The target is a bacterial peptidase M17 leucyl aminopeptidase domain protein.

Target sequence: MPIFRLAPLAACLFSSLFTLNVFADTPQTSFPSPHGMTVTVKQIGPVTQTTDLQIITLLKHNPQGDQYIEAMQDFNDKQGGLLQALRERGEFIGELGETFLYTPPGQSITPRQVLLIGVGDEKNLSLESLRLAGRIAIREAVRLNAHHVSFAPTLRDQGSSVIEVGAGDAAVVEEGLLAYDTEKRLQAQGLAPAFDIQEWVIEAGPKYYQSVNTQIDRAIQQVSLTLQKKGTEPYVAASKK

Starting binder: MKIFKRFEDDDGYTIEHVEYDVDDEWILFSQRVLDKDGKLITEISMYIRKEDIEKNIVIDDDGKKYYKTGNKLFPIED

Predicted starting complex, target first:
């Protein structure tokens, strides 16, 4: 038996499989960001993401009926309807600035903990609502000692098209990075304990992955320029200026 | 972070009421639930602009203060 035929095929297959593994299963793109936190756009959903803290923004509960589709439907169903039950019982309504932290039931989903962040009524939804969610997300991640943080899909999986997906994710990241800079400045002054978020994942579906990548890259570049202008100035309370 | 009240509920969970002065603009009120091993299992919280706090303070008949949002009352330090 010619060893040449078998050996070249086996080597090519191993090389091909290794190359395919680089491109397959979970496409992602990572960006460096200020203070050393990696921002990663990843084609994954909140049911299967392995993370310390899974963050999900939610519209305010609609007594006439909430909508969950695709990733949000899967997220609720895999937890036995827990998300919808919390909202119907009034335990988490989704008011702007409201949060709810919990440990997922049993082996229902892979995140260690989930943080729900309310963005309020869809009628009042704006980029500013999402900027607040980004600020909350990062400050909560620090307060909860989460080194690995993931941010859920857009409000489209809740039936809202008011905010364009990439623009919404960019707003979240911009404000989250500004909040992280404030946190690092407080730490440098000894006003907060030292802590580093190592990675912040932005979860994106296949339809939006490319647009989200482009807009996140741009958002990080804009924040980086803003922070270069600030330099290492200490945090100054507004009432002291 | 300030835990200003801690007690056990009837089911043996520890309940903590928390106030956190986030920065010049924001304050957090929260209620935490811990299991018997001290593991934080749930937390409900509300980020509030400091300028808006006084608009939504309610006081019960015993003089206890709460921040009201929707149908929820977040205990605050008396």
């Amino acid at each position: 038996m010619p060893i040449f035929r078998l050996a070249p095929l086996a080597a090519c297959l191993f090389s091909s499989l290794f190359t395919l593994n680089v491109f397959a299963d979970t496409p992602q793109t990572s960006f460096p960001s200020p203070h050393g936190m990696t921002v990663t756009v990843k084609q994954i959903g909140p049911v299967t993401q392995t993370t310390d803290l899974q963050i999900i923004t939610l519209l305010k509960h609609n007594p006439q009926g909430d909508q969950y589709i695709e990733a949000m439907q899967d997220f609720n169903d895999k937890q036995g309807g827990l998300l919808q039950a919390l909202r119907e019982r009034g335990e988490f309504i989704g008011e702007l600035g409201e949060t709810f932290l919990y440990t997922p039931p049993g082996q229902s989903i892979t995140p260690r903990q989930v943080l729900l962040i309310g963005v309020g009524d869809e009628k009042n939804l704006s980029l500013e609502s999402l900027r607040l969610a980004g600020r909350i997300a990062i400050r909560e991640a620090v307060r909860l000692n989460a080194h690995h943080v993931s941010f859920a899909p857009t409000l489209r999986d809740q039936g809202s098209s008011v905010i364009e997906v990439g623009a919404g994710d960019a707003a979240v990241v911009e404000e989250g990075l500004l909040a992280y800079d404030t946190e690092k400045r407080l730490q440098a002054q000894g006003l907060a304990p030292a802590f580093d978020i190592q990675e912040w994942v932005i979860e994106a579906g296949p339809k939006y992955y490319q647009s989200v990548n482009t807009q996140i890259d741009r958002a990080i570049q804009q924040v980086s320029l803003t922070l270069q202008k600030k330099g290492t100035e200490p945090y100054v309370a507004a009432s002291k200026k | 972070m300030k835990i200003f009240k801690r007690f056990e509920d009837d089911d043996g969970y520890t309940i903590e009421h928390v106030e956190y002065d986030v920065d010049d603009e924001w304050i957090l009120f929260s209620q935490r639930v811990l299991d018997k091993d001290g593991k934080l299992i749930t937390e409900i919280s509300m980020y509030i602009r400091k300028e808006d706090i006084e608009k939504n303070i309610v006081i019960d008949d015993d003089g206890k203060k709460y921040y009201k949002t929707g149908n929820k009352l977040f205990p605050i330090e008396d």

All structures and binding outcomes here are computed predictions rather than measurements.

## Mutant 1

What does p.Tyr47Ala, in the binder's fourth strand, do?

Computed binding goes down sharply, so the starting design remains the parent, the best design so far. Tyr47 pairs backbones with target Gly97, rests against Thr99, Ile136 and Glu140, and hydrogen-bonds to Glu140. The mutant cannot be placed reliably, suggesting that this side chain is an anchor.

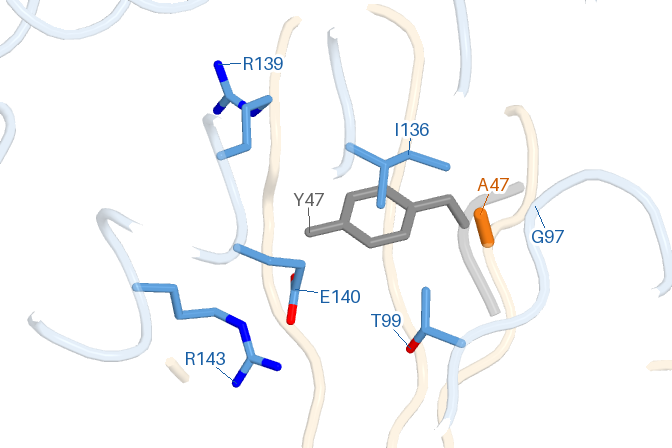
p.Tyr47Ala overlaid on the parent's pose, with the old side chain gray, the new orange, and target residues, including Ile136 and Glu140, blue. Throughout, dashed lines are the polar contacts of just the one model drawn; the text goes by what most predictions agree on, which may be fewer bonds.

## Mutant 2

How does p.Glu43Leu + p.Ile44Arg, on the same strand, fare?

Predicted binding is about the same, and the parent stays. Leu43 keeps backbone pairing with target Leu101, shedding both the like charge near Glu140 and the salt bridge to Arg143. Arg44 still touches target Phe100 and adds a bridge to Glu91. Gains and losses may cancel.

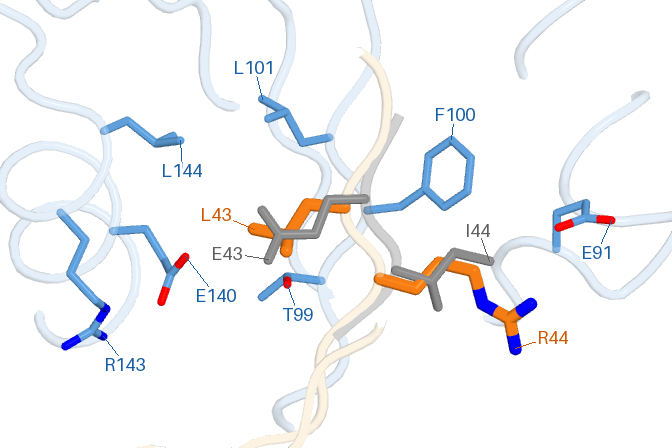
p.Glu43Leu + p.Ile44Arg beside target Glu91, Phe100, Leu101 and Arg143.

## Mutant 3

What follows from p.Ser45Tyr + p.Met46Ala, further along that strand?

The mutant is far less likely to bind, by the model, and is dropped. In the parent, Ser45 hydrogen-bonds to target Thr99, and Met46 lies against target Gly97 and Glu98. No dependable pose emerges; crowding by tyrosine or lost methionine packing could be responsible.

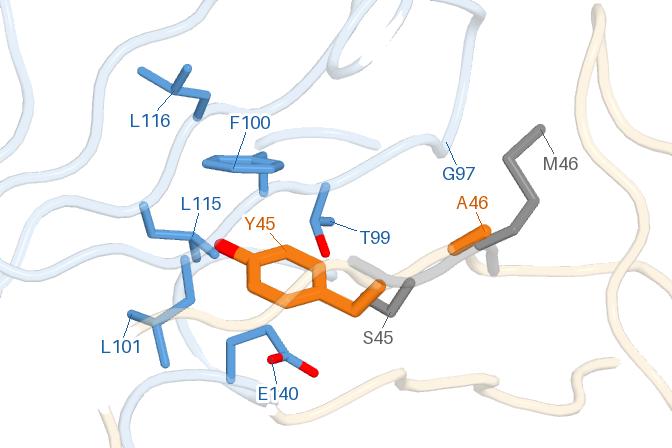
p.Ser45Tyr + p.Met46Ala overlaid on the parent's pose near target Gly97 and Thr99.

## Mutant 4

What is the effect of p.Ile41Thr, also in strand four?

The modelled interface improves, making this the parent. Both side chains only graze target Leu101, Tyr102 and Thr103, and threonine also brushes Gln113. Such faint contacts do not explain the gain.

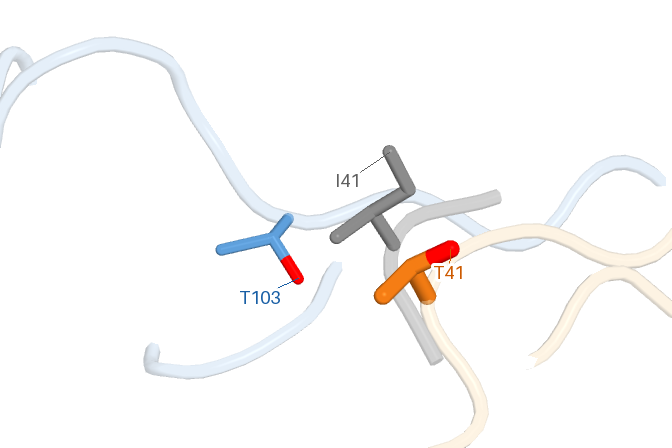
p.Ile41Thr beside target Thr103.

## Mutant 5

How does that strand respond to p.Thr41Ile + p.Ser45Gly?

The mutant is predicted to bind more tightly and becomes the parent. With Ile41 restored, Gly45 is the only difference from the start, so it earns the credit. It loses serine's side-chain hydrogen bond to target Thr99 but keeps the backbone bonding, perhaps letting the strands fit more snugly.

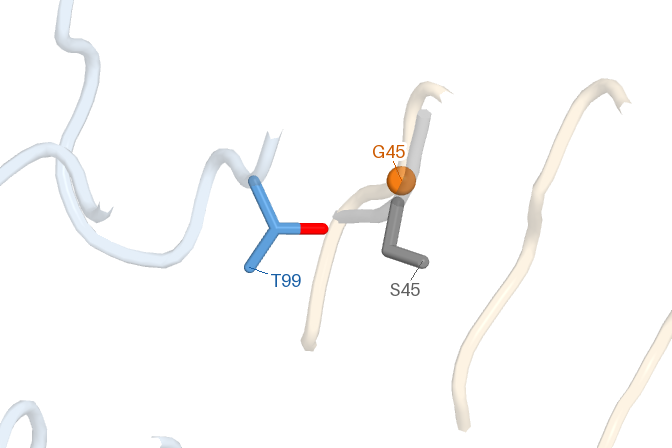
p.Ser45Gly beside target Thr99.

## Mutant 6

What happens with p.Tyr20Glu + p.Lys72Arg, in strands two and seven?

Computed binding goes up, and both changes carry forward. Tyr20 hydrogen-bonds to target Arg143, whereas Glu20 forms salt bridges with target Arg139 and Arg143. Binder position 72 trades a bridge to target Glu98 for a hydrogen bond to the Glu91 backbone. Either change could supply the gain.

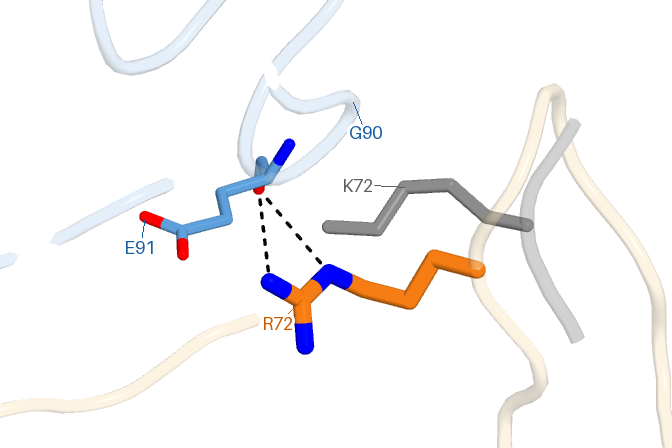
p.Lys72Arg near target Gly90 and Glu91, with the old binder overlaid on the new pose.

## Mutant 7

How does p.Asp23Ser + p.Leu40Met + p.Ile44Val, spanning loops and strand four, compare?

Binding is predicted to be weaker, so the parent stands. Ser23 loses aspartate's salt bridge to target Arg135, and Met40 only skims target Leu101, where leucine packs. Val44 keeps contact with target Phe100, making the loop changes the likelier causes.

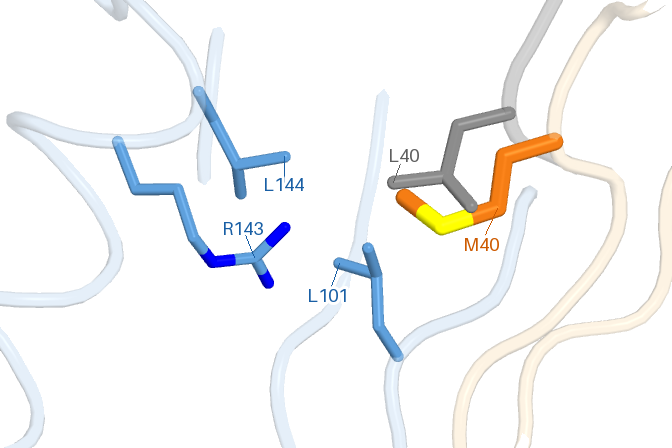
p.Leu40Met near target Leu101, Arg143 and Leu144.

## Mutant 8

What does p.Thr42Lys do in strand four?

Computed binding holds roughly level, and the change is not kept. Threonine's hydrogen bond to the target Leu101 backbone gives way to lysine lying against Phe100, apparently an even trade.

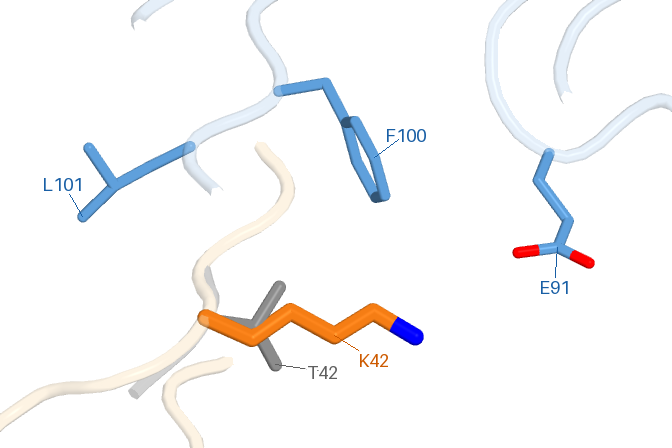
p.Thr42Lys near target Glu91, Phe100 and Leu101.

## Mutant 9

What comes of p.Asp23Lys + p.Glu43Asp + p.Arg72Leu?

The modelled interface deteriorates badly, leaving the parent in place. Loop residue Lys23 forfeits the salt bridge to target Arg135, and Leu72's side chain cannot hydrogen-bond to target Glu91. Asp43 keeps backbone pairing with target Leu101. The lost polar contacts plausibly matter, though no change is isolated.

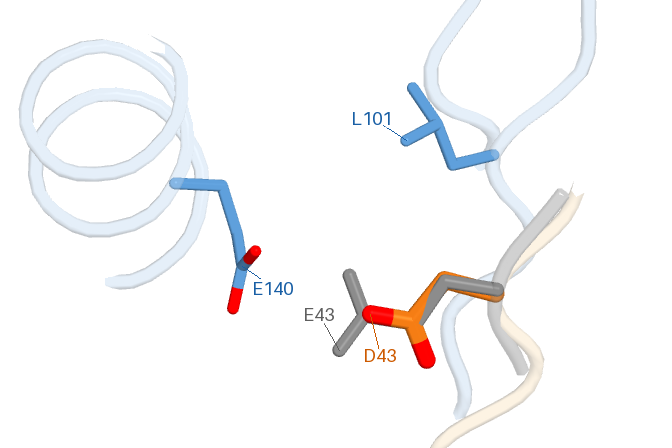
p.Glu43Asp beside target Leu101 and Glu140.

## Mutant 10

How does p.Leu28Ile + p.Tyr47Met, in strands three and four, turn out?

This mutant is predicted to bind much more weakly and is discarded. Binder position 28 hardly reaches the target either way. Met47 retains backbone pairing with target Gly97 but lacks tyrosine's hydrogen bonds to Arg139 and Glu140, probably the larger loss.

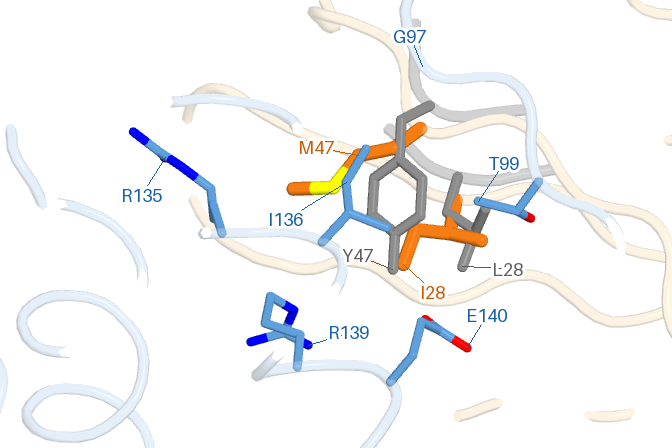
p.Leu28Ile + p.Tyr47Met near target Ile136, Arg139 and Glu140.

## Mutant 11

What results from p.Asp21Pro + p.Glu25Asp + p.Pro75Leu, in a loop and strand seven?

By the model, the mutant is more likely to bind, and it becomes the parent. None of the old residues contacts the target steadily; of the new, only Pro21 brushes target Arg139. Binder Asn71 gains hydrogen bonds to the backbone of target Arg89 and Gly90, so the benefit may be indirect.

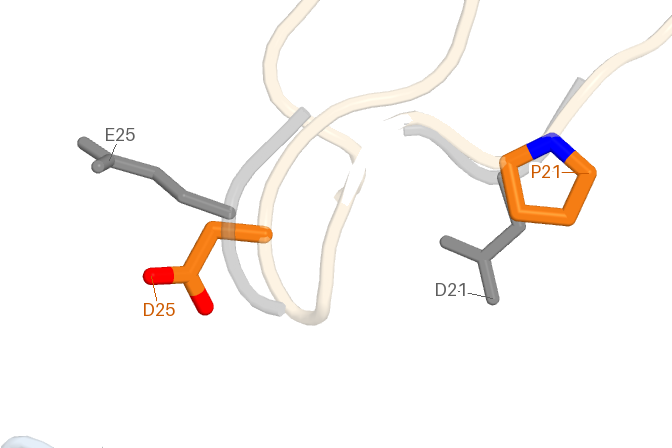
p.Asp21Pro + p.Glu25Asp, with no target residue near enough to draw.

## Mutant 12

Where does the loop change p.Asn71His lead?

Computed binding goes down, so Asn71 stays. Histidine hydrogen-bonds to target Glu95 and Glu98 but gives up the backbone of Arg89 and Gly90, which appears to be the more useful hold.

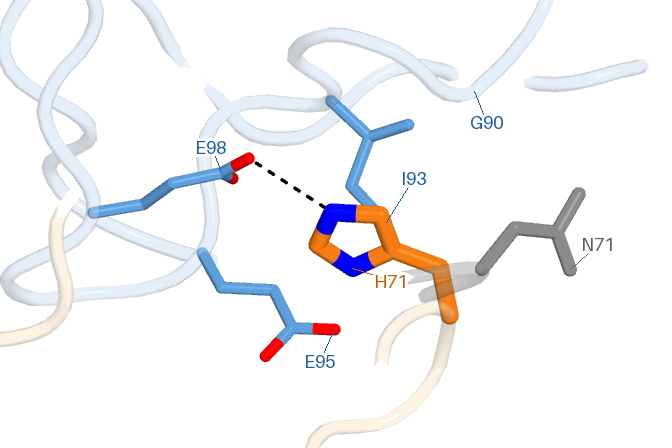
p.Asn71His near target Gly90, Glu95 and Glu98, with the old binder overlaid on the new pose.

## Mutant 13

What does the charge reversal p.Asp24Lys do?

The modelled interface deteriorates, and the parent is retained. Neither residue at this loop position touches the target steadily. Binder Arg72 loses its packing against target Glu91, but the contacts offer no clear explanation.

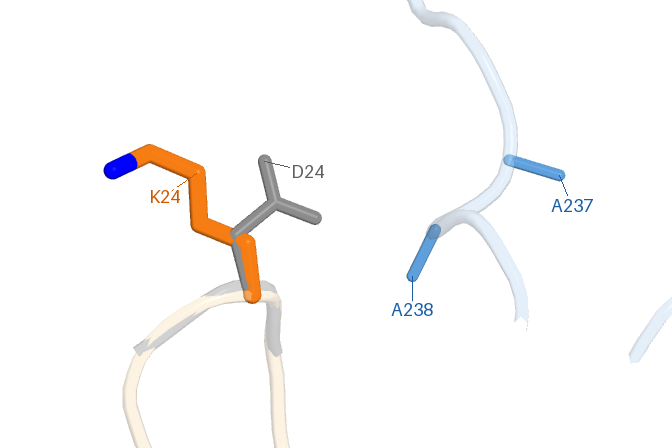
p.Asp24Lys near target Ala237 and Ala238.

## Mutant 14

How does strand four take p.Glu43Asn + p.Met46Phe?

Much weaker binding is predicted, and neither change is kept. Asn43 loses the salt bridge to target Arg143, while Phe46 touches target Glu98 but not Gly97. Mutant 2 loses that bridge without net harm, which casts suspicion on Phe46 without proving it responsible.

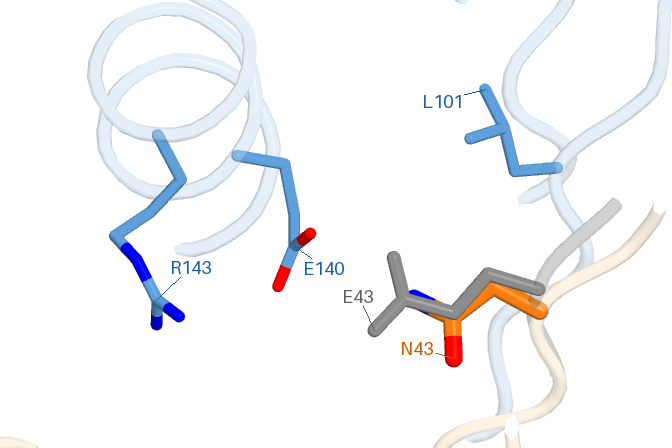
p.Glu43Asn beside target Leu101, Glu140 and Arg143.

## Mutant 15

What about p.Met46Tyr + p.Tyr47Phe, on the same strand?

Computed binding falls steeply, and the parent stays. The mutant has no trustworthy pose. Phe47 lacks the hydroxyl that bonds to target Arg139 and Glu140, and Tyr46 may fit poorly against target Gly97 and Glu98.

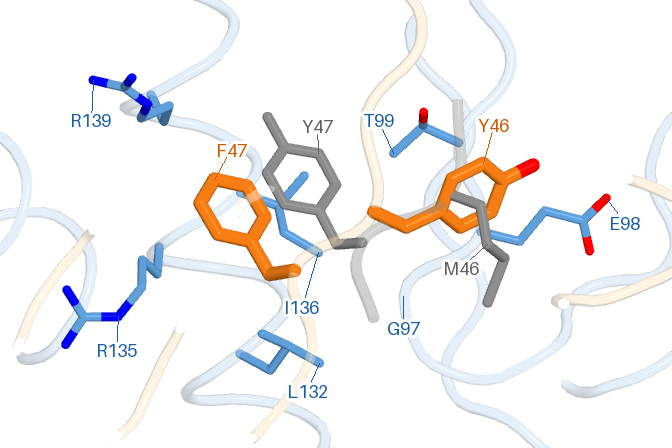
p.Met46Tyr + p.Tyr47Phe with target Gly97, Glu98, Ile136 and Arg139.

## Mutant 16

How does p.Glu20Trp + p.Arg72Asn, in strands two and seven, fare?

The modelled interface improves, and both changes are kept. Trp20 replaces salt bridges to target Arg139 and Arg143 with packing against Arg143, a common arrangement for aromatic rings. Asn72 preserves the hydrogen bond to the target Glu91 backbone, and binder Thr69 gains contact with target Glu95 and Glu98. The contributions cannot be separated.

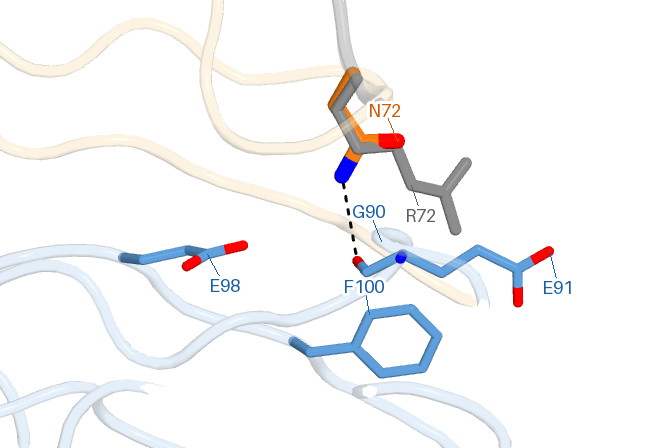
p.Arg72Asn near target Gly90, Glu91 and Glu98.

## The resulting design

Mutant 16 is the best overall, predicted to bind far more tightly than the start. It carries p.Tyr20Trp + p.Asp21Pro + p.Glu25Asp + p.Ser45Gly + p.Lys72Asn + p.Pro75Leu.

Final binder: MKIFKRFEDDDGYTIEHVEWPVDDDWILFSQRVLDKDGKLITEIGMYIRKEDIEKNIVIDDDGKKYYKTGNNLFLIED

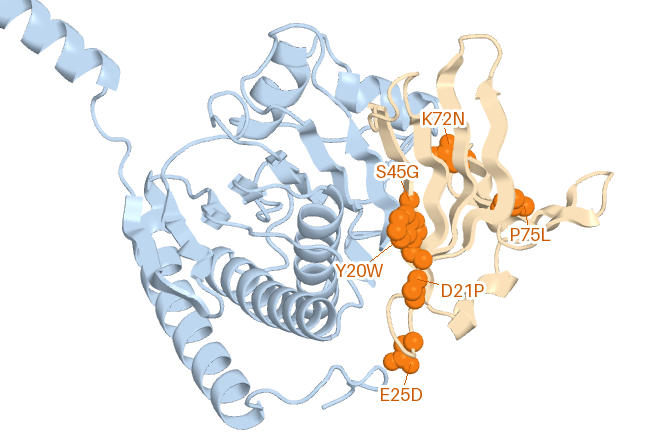
The final complex, with the target pale blue, the binder pale orange, and side chains differing from the start as orange spheres.

## What this target wants

The predictions favor a binder strand whose positions 43, 45 and 47 pair backbones with target Leu101, Thr99 and Gly97. The clearest preferences are tiny glycine at 45 and tyrosine at 47, whose ring meets target Ile136 while its hydroxyl reaches Arg139 and Glu140. Asparagine is favored at binder position 71, holding the target backbone at Arg89 and Gly90.

Combined changes give more tentative support to the binder's flexible Met46, hydrophobic Leu40, acidic Asp23 facing target Arg135, Trp20 against target Arg143, and a hydrogen-bond donor at 72 for the target Glu91 backbone.

In the binder, the predictions argue against replacing Tyr47, histidine at 71 and lysine at 24, and, less certainly, against bulk at 45 or aromatic rings at 46.